# A helical minibinder against the papaya latex serine proteinase inhibitor

The starting design was a 64-residue minibinder that laid its first helix across the latex serine proteinase inhibitor of Carica papaya. All structures and outcomes here were computed by a model, and none was measured in a lab.

Target sequence: VAPKPIVDIDGKPVLYGVDYFVVSAIWGAGGGGLTVYGPGNKKKCPLSVVQDPFDNGEPIIFSAIKNVKDNIVFESVDLNVKFNITINCNETTAWKVDRFPGVIGWTVTLGGEKGYHGFESTHSMFKIKKAGLPFSYKFHFCPSYPRTRLIPCNNVDIFFDKYRIRRLILTNDAKEFVFIKTNR

Starting binder: MSEAQQKARRDLKLFLYRLRAGIKPNPEIRRRAFNLIAEAEANFPDDEEIRRMAEELKRRLREQ

Backbone model:
Amino acid sequence: VAPKPIVDIDGKPVLYGVDYFVVSAIWGAGGGGLTVYGPGNKKKCPLSVVQDPFDNGEPIIFSAIKNVKDNIVFESVDLNVKFNITINCNETTAWKVDRFPGVIGWTVTLGGEKGYHGFESTHSMFKIKKAGLPFSYKFHFCPSYPRTRLIPCNNVDIFFDKYRIRRLILTNDAKEFVFIKTNR
Amino acid sequence: MSEAQQKARRDLKLFLYRLRAGIKPNPEIRRRAFNLIAEAEANFPDDEEIRRMAEELKRRLREQ
């Protein structure tokens, strides 16, 4: 069975290598998109992925683990995620699952890797799965590449830390997002 | 098309997506929506896509 393309809010396929804002599908505690933030209540390194309460966040690029011919992002395939921004930190803007200071549990952080380079690189692999609202999706961590079992499979949702920062963490619930192509 | 015009279209499309999906705004968001619509219409009066989206948005917001 052929996998289904994921689509942006215009119903167009999401493409590897193209900038998107990844924004909450619904209003409520946060109608905004994804960005970066440091430990505690500071904009300092290291950084984790967080949700902006109001704005669309920062541009995000998806990358395939292996080369693909048509650049289309499909549901439930492993991929890498990175912010297309410049940061003043000695770390990549690629996403990974790791521990983060001051946050209990597995957190979506920066400092990830691209591609498959052994077990540790699988911590940077995410799947995008269809969620319940029209054109909405969730991120799921469950790499299909050979890996250790250190980090269990789970969904990505919003967790308000003790400073009320909206951290992305692994948990049973899933935040629903939509994709908005930037002005490129 | 300018970055400002592209942003206006994206903001209106996101509002339309949420209203079409049956998600209701609270009073603060509702007020922001009317302001956003008015600004988009004023800044880009010749943009037919903005005009069409603005009309649907206003209709859906007033029906609540």

Near the beginning of that helix, the binder's Gln6 rested on target Asn183, Arg10 lay against target Phe21 and Ile180, and Lys13 formed a salt bridge with target Asp10. Leu14 also met target Ile180, while Tyr17 and Ala21 sat against target Pro134. Tyr17 and Arg18 both made hydrogen bonds to the target's backbone. The binder's Phe15, Arg18, Ile23, Pro25 and Ile29, drawn from both sides of the turn into helix 2, gathered around target Trp27.

Each trial put one mutation into the baseline, meaning the best design up to that point.

## Helix 2 and the start of helix 1

In trial 1, Arg32Gln probably did not alter affinity for the target, according to the model. Arg32, on the binder's helix 2, had only grazed target Phe54, and the glutamine found no lasting partner. There was apparently little to lose here, and the baseline kept its arginine.

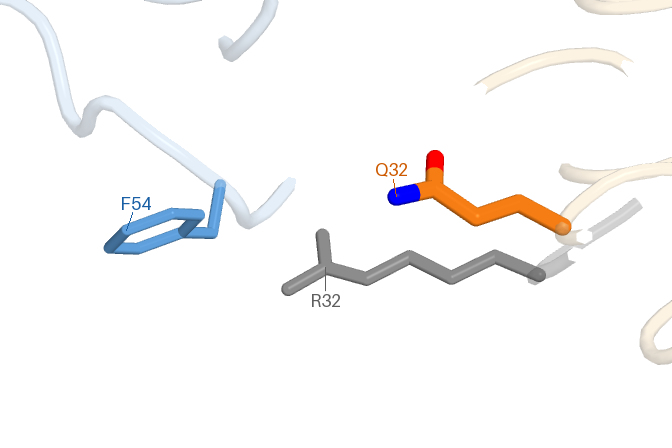
Arg32Gln beside target Phe54, with the old side chain in gray, the new one in orange and the target in blue. Only one of the repeated predictions is pictured each time, with dashes for its possible hydrogen bonds; a bond that most other predictions lack is treated as absent in the text.

In trial 2, Gln6Tyr pushed predicted binding sharply downward and was dropped. The glutamine had leaned on target Asn183, whereas with tyrosine the model could not place the binder with confidence. A rigid aromatic ring may suit the target's polar tail less well than a flexible side chain, but without a reliable structure that remains a guess.

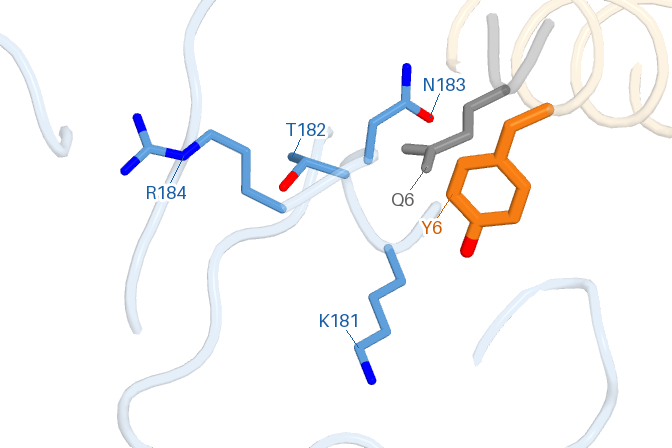
Gln6Tyr with target residues Lys181 to Arg184.

## The turn and the end of helix 1

With Ile23Leu, in trial 3, modelled engagement of the target intensified. In the binder's loop, the isoleucine had packed against target Ile26 and Trp27 and made a backbone hydrogen bond to Trp27. Leucine kept both packing partners but lost that bond, so the contacts alone did not explain the gain. Branching one carbon farther from the backbone may have let it fit the two hydrophobic side chains more comfortably. Leu23 entered the baseline.

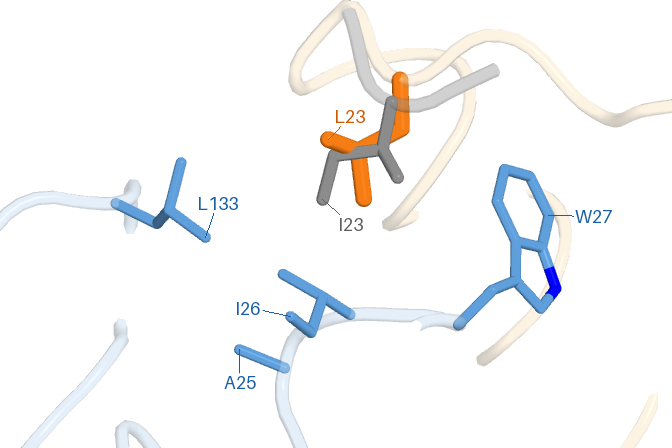
Ile23Leu with target Ala25, Ile26, Trp27 and Leu133.

For Ala21Val, in trial 4, the model returned improved binding. Alanine, at the end of helix 1, had reached only target Pro134, while valine reached Leu133 as well. Its two extra methyl groups presumably covered more of this nonpolar loop. Val21 was carried forward alongside Leu23.

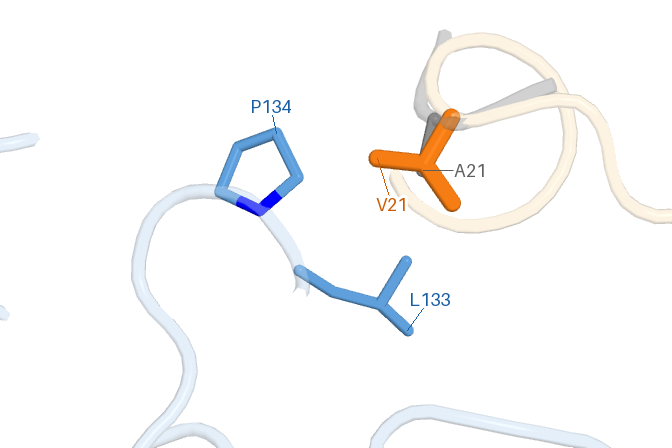
Ala21Val against target Leu133 and Pro134.

## The central face of helix 1

Trial 5 built Tyr17Trp on that baseline, and the variant was the weaker predicted binder. Tyrosine had packed among target Ile9, Ala25, Pro134 and Val178 and hydrogen bonded to the backbone of Pro134. Tryptophan preserved all of this and added target Leu133, so no missing contact accounted for the decline. The larger ring may have fitted the pocket awkwardly, or held its hydrogen-bond donor at a poorer angle. Tyr17 stayed.

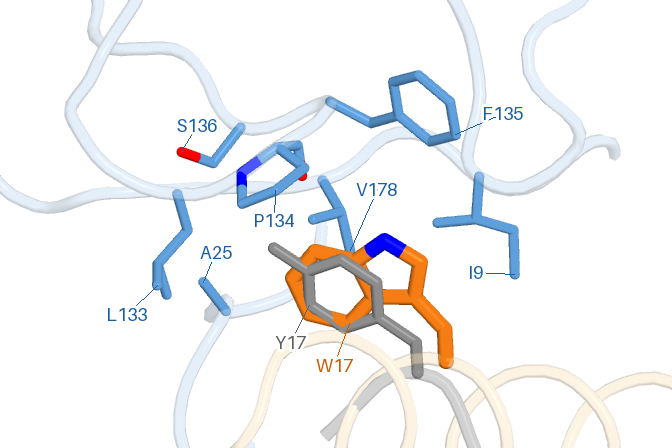
Tyr17Trp among target Ile9, Ala25, Leu133, Pro134 and Val178.

By the model's estimate, Arg10Asn in trial 6 left affinity about where it was. In the baseline, the binder's arginine lay across target Phe21 and Ile180 and hydrogen bonded to the backbone of Thr182. The shorter asparagine retained only Ile180, which suggested that the arginine's longer reach contributed little overall. The mutation was not adopted.

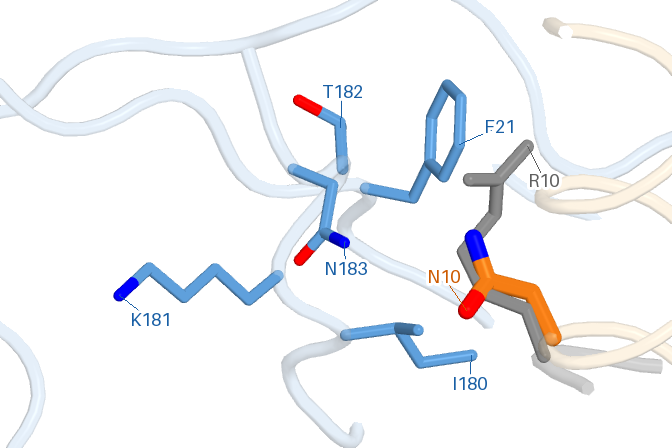
Arg10Asn with target Phe21, Ile180 and Thr182.

Tyr17Phe, in trial 7, drove computed binding steeply down and was discarded. Removing the hydroxyl removed the hydrogen bond to target Pro134. The ring stayed against target Ile9 and Val178, but traded Ala25 and Pro134 for Phe135, and the binder's Leu14 lost touch with target Ile9. The hydroxyl therefore seemed to anchor the ring and help position the helix around it.

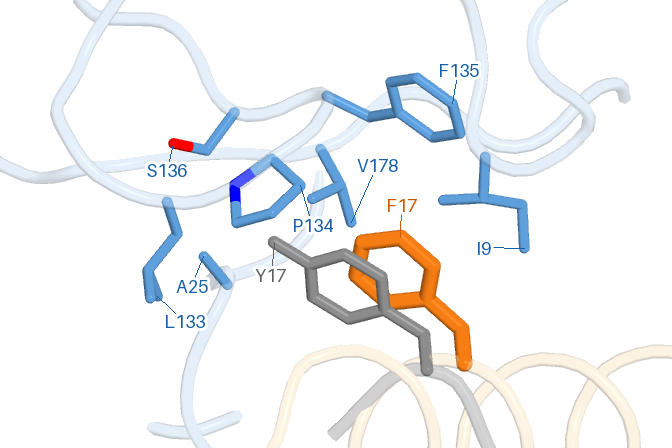
Tyr17Phe among target Ile9, Ala25, Pro134, Phe135 and Val178.

## Around the target's Trp27

With Lys24Gly, in trial 8, predicted engagement waned dramatically. Both lysine and glycine merely brushed target Trp27 from the binder's loop, and the changes appeared elsewhere. Binder Leu23 gained a backbone hydrogen bond to Trp27 but stopped packing on target Ile26 and Trp27. Binder Arg18 picked up packing on target Ile26, and Leu14 left target Ile9. Glycine's backbone freedom may have loosened the turn that presented Leu23, so that a residue with almost no contact still mattered. Lys24 was retained.

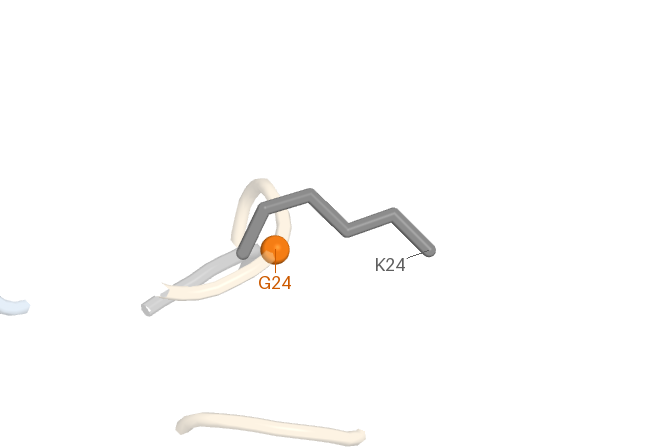
Lys24Gly, with no target residue near enough to be drawn.

For Arg18Phe, in trial 9, the model reported severely impaired binding. From helix 1, the arginine had hydrogen bonded to the backbone of target Ser24, Ile26 and Gly31 while lying against Trp27. Phenylalanine packed on target Ala25, Ile26 and Trp27 but made none of those bonds, and binder Leu23 lost target Ile26. A guanidinium group can serve several backbone carbonyls at once, and hydrophobic packing was evidently a poor substitute. Arg18 remained.

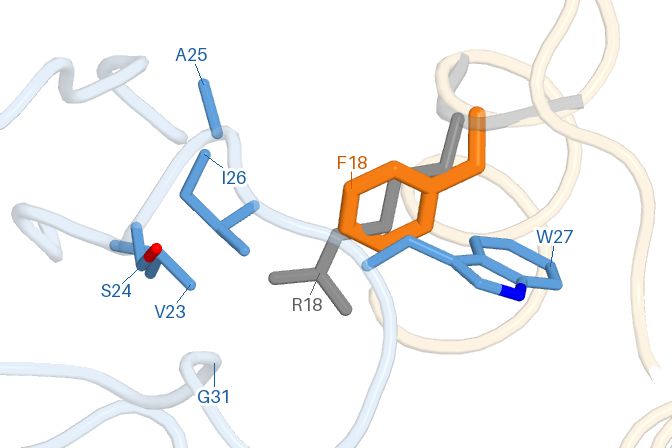
Arg18Phe with target Ser24, Ala25, Ile26, Trp27 and Gly31.

## Side chains along helix 1 and the turn

The Leu14Lys variant of trial 10 was by far the weaker binder in the prediction, and was set aside. Leucine, midway along helix 1, had bridged target Ile9 and Ile180. With lysine, no dependable arrangement of the complex emerged. The likely difficulty was the cost of burying a charged amine between two hydrophobic side chains.

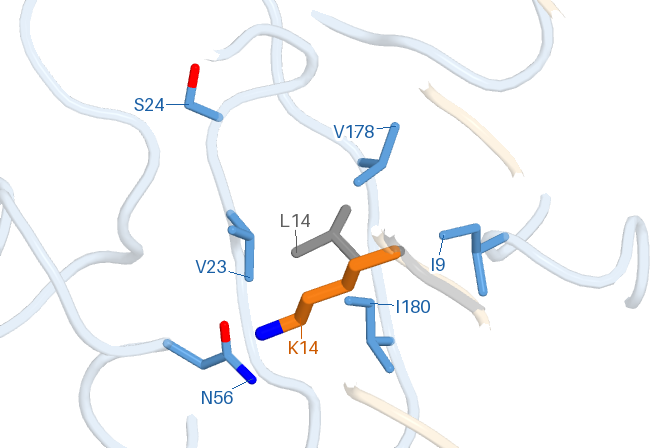
Leu14Lys laid onto the earlier design's pose, with target Ile9, Val23, Val178 and Ile180.

Leu23Ile, in trial 11, probably lowered affinity a great deal, according to the model. It restored the original loop residue, now with Val21 nearby. Where leucine had packed on target Ile26 and Trp27, isoleucine only skimmed Trp27. Binder Phe15 also lost Trp27, and Leu14 shifted from target Ile9 to Val23. As in trial 3, leucine came out ahead, and the wider rearrangement suggested that its shape helped seat the whole helix. Leu23 stayed.

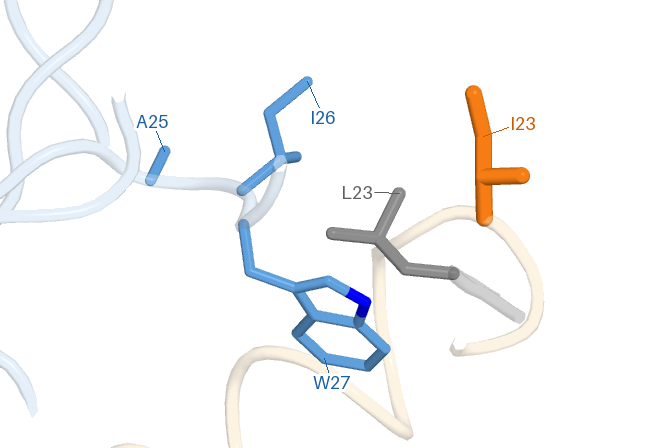
Leu23Ile with target Ala25, Ile26 and Trp27.

In trial 12, Arg10Asp moved predicted binding essentially nowhere. Like asparagine, the binder's new aspartate kept target Ile180 and gave up both Phe21 and the hydrogen bond to Thr182. Positive, neutral and negative side chains had now performed alike, so charge seemed unimportant at this position. The baseline kept Arg10.

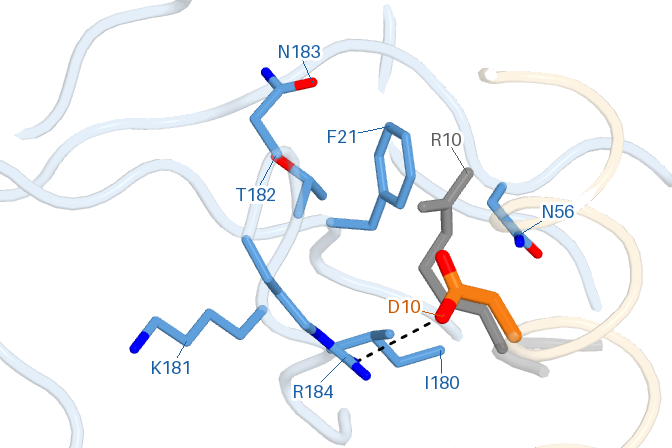
Arg10Asp with target Phe21, Ile180 and Thr182.

With Tyr17Met, in trial 13, computed engagement fell away markedly, and the tyrosine was kept. Methionine behaved much as phenylalanine had, touching target Ile9, Phe135 and Val178 while losing Ala25, Pro134 and the hydrogen bond. Binder Leu14 again parted from target Ile9. Both replacements that lacked a donor had suffered heavily, whereas tryptophan, which kept the bond, had suffered less. That pattern pointed to the hydrogen bond as a major part of tyrosine's contribution.

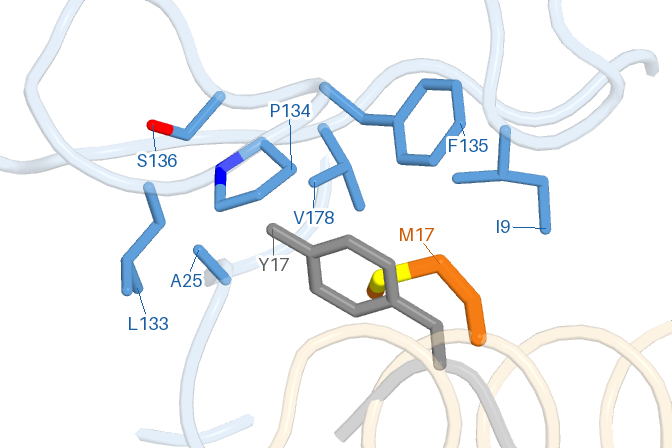
Tyr17Met among target Ile9, Ala25, Pro134, Phe135 and Val178.

For Asn26Pro, in trial 14, the model gave improved binding. The asparagine, in the binder's loop just before helix 2, had made no consistent contact, while proline packed against target Trp27. Proline rings sit well against aromatic faces, and the restricted backbone may also have steadied the turn. Pro26 joined Val21 and Leu23 in the baseline.

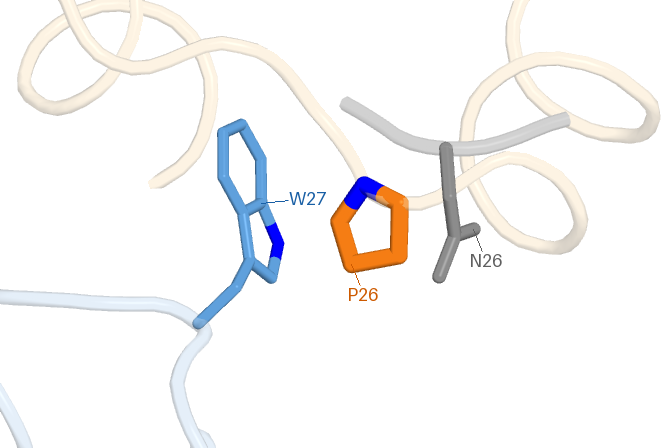
Asn26Pro beside target Trp27.

## The polar edge by the target's tail

Built on this baseline, the Gln6Arg variant of trial 15 was predicted to bind neither more strongly nor more weakly. The binder's glutamine by now made only glancing contact with target Thr182, Asn183 and Arg184, and arginine did the same. Unlike tyrosine, this flexible polar replacement was tolerated, perhaps because it could turn toward solvent. Gln6 was left in place.

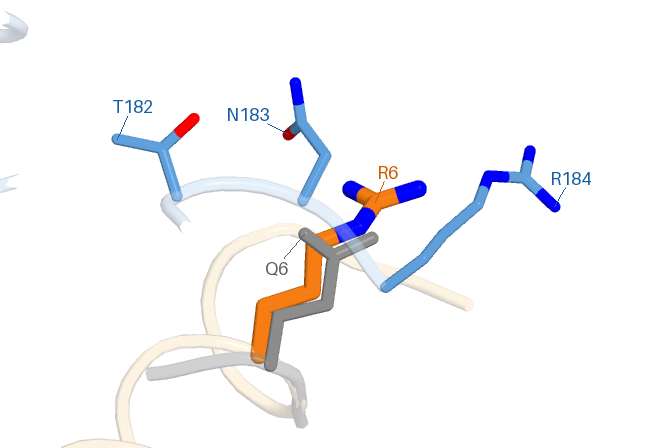
Gln6Arg near target Thr182, Asn183 and Arg184.

In trial 16, the model indicated that Lys13Glu probably lowered affinity. The lysine on helix 1 had packed against target Asp10 and formed a salt bridge with it. Glutamate instead packed on target Ile9 and Arg184 and paired with Arg184, but left its negative charge close to Asp10. The binder's Gln6 and Arg9 gained hydrogen bonds to the Arg184 backbone, although this put Arg9 near another positive charge. The lost bridge and the two repulsions seemed to outweigh the new interactions, and Lys13 stayed.

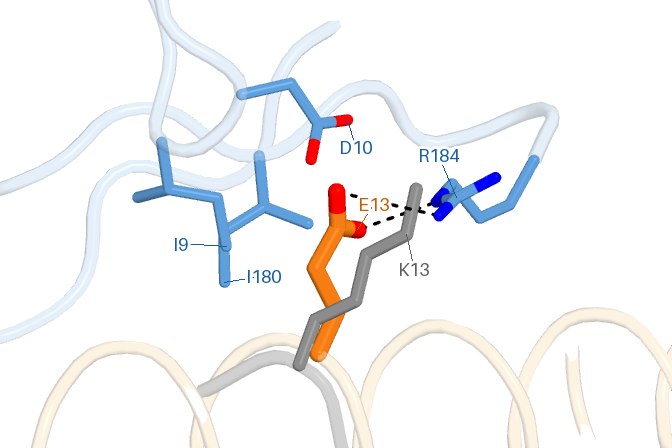
Lys13Glu with target Ile9, Asp10, Ile180 and Arg184.

## What the target wants from a binder

The best design overall carried Ala21Val, Ile23Leu and Asn26Pro. It was predicted to bind far better than the start, with a confidently modelled interface.

Final binder: MSEAQQKARRDLKLFLYRLRVGLKPPPEIRRRAFNLIAEAEANFPDDEEIRRMAEELKRRLREQ

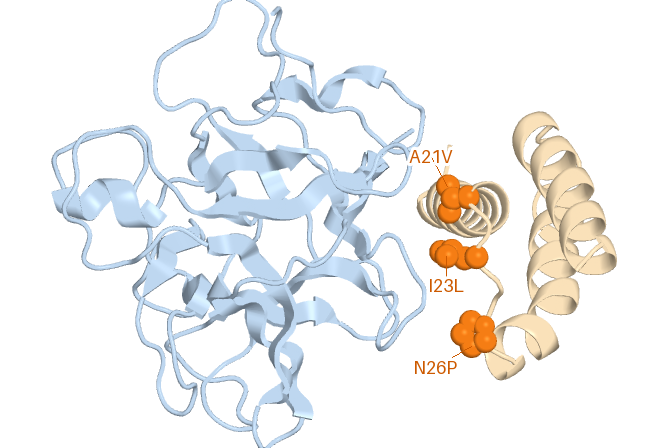
The whole final complex, with the target in pale blue, the binder in pale orange and the side chains that differ from the start as orange spheres.

The predictions favored a helix anchored by binder Tyr17 and Arg18, both hydrogen bonded to the target's backbone. Beside them, the binder did best with hydrophobic Leu14 between target Ile9 and Ile180, and positive Lys13 opposite target Asp10. All the gains came from modest nonpolar side chains in or near the turn: Val21 on target Pro134, Leu23 on target Ile26 and Trp27, and Pro26 on Trp27. Binder Phe15, Pro25 and Ile29 also packed on that tryptophan but were never varied.

Binder positions 10 and 32 tolerated the polar replacements tried, and position 6 accepted arginine but not tyrosine. The predictions argued against removing the hydrogen-bond donors at 17 or 18, enlarging 17 to tryptophan, putting lysine at 14 or glutamate at 13, and using isoleucine at 23 or glycine at 24.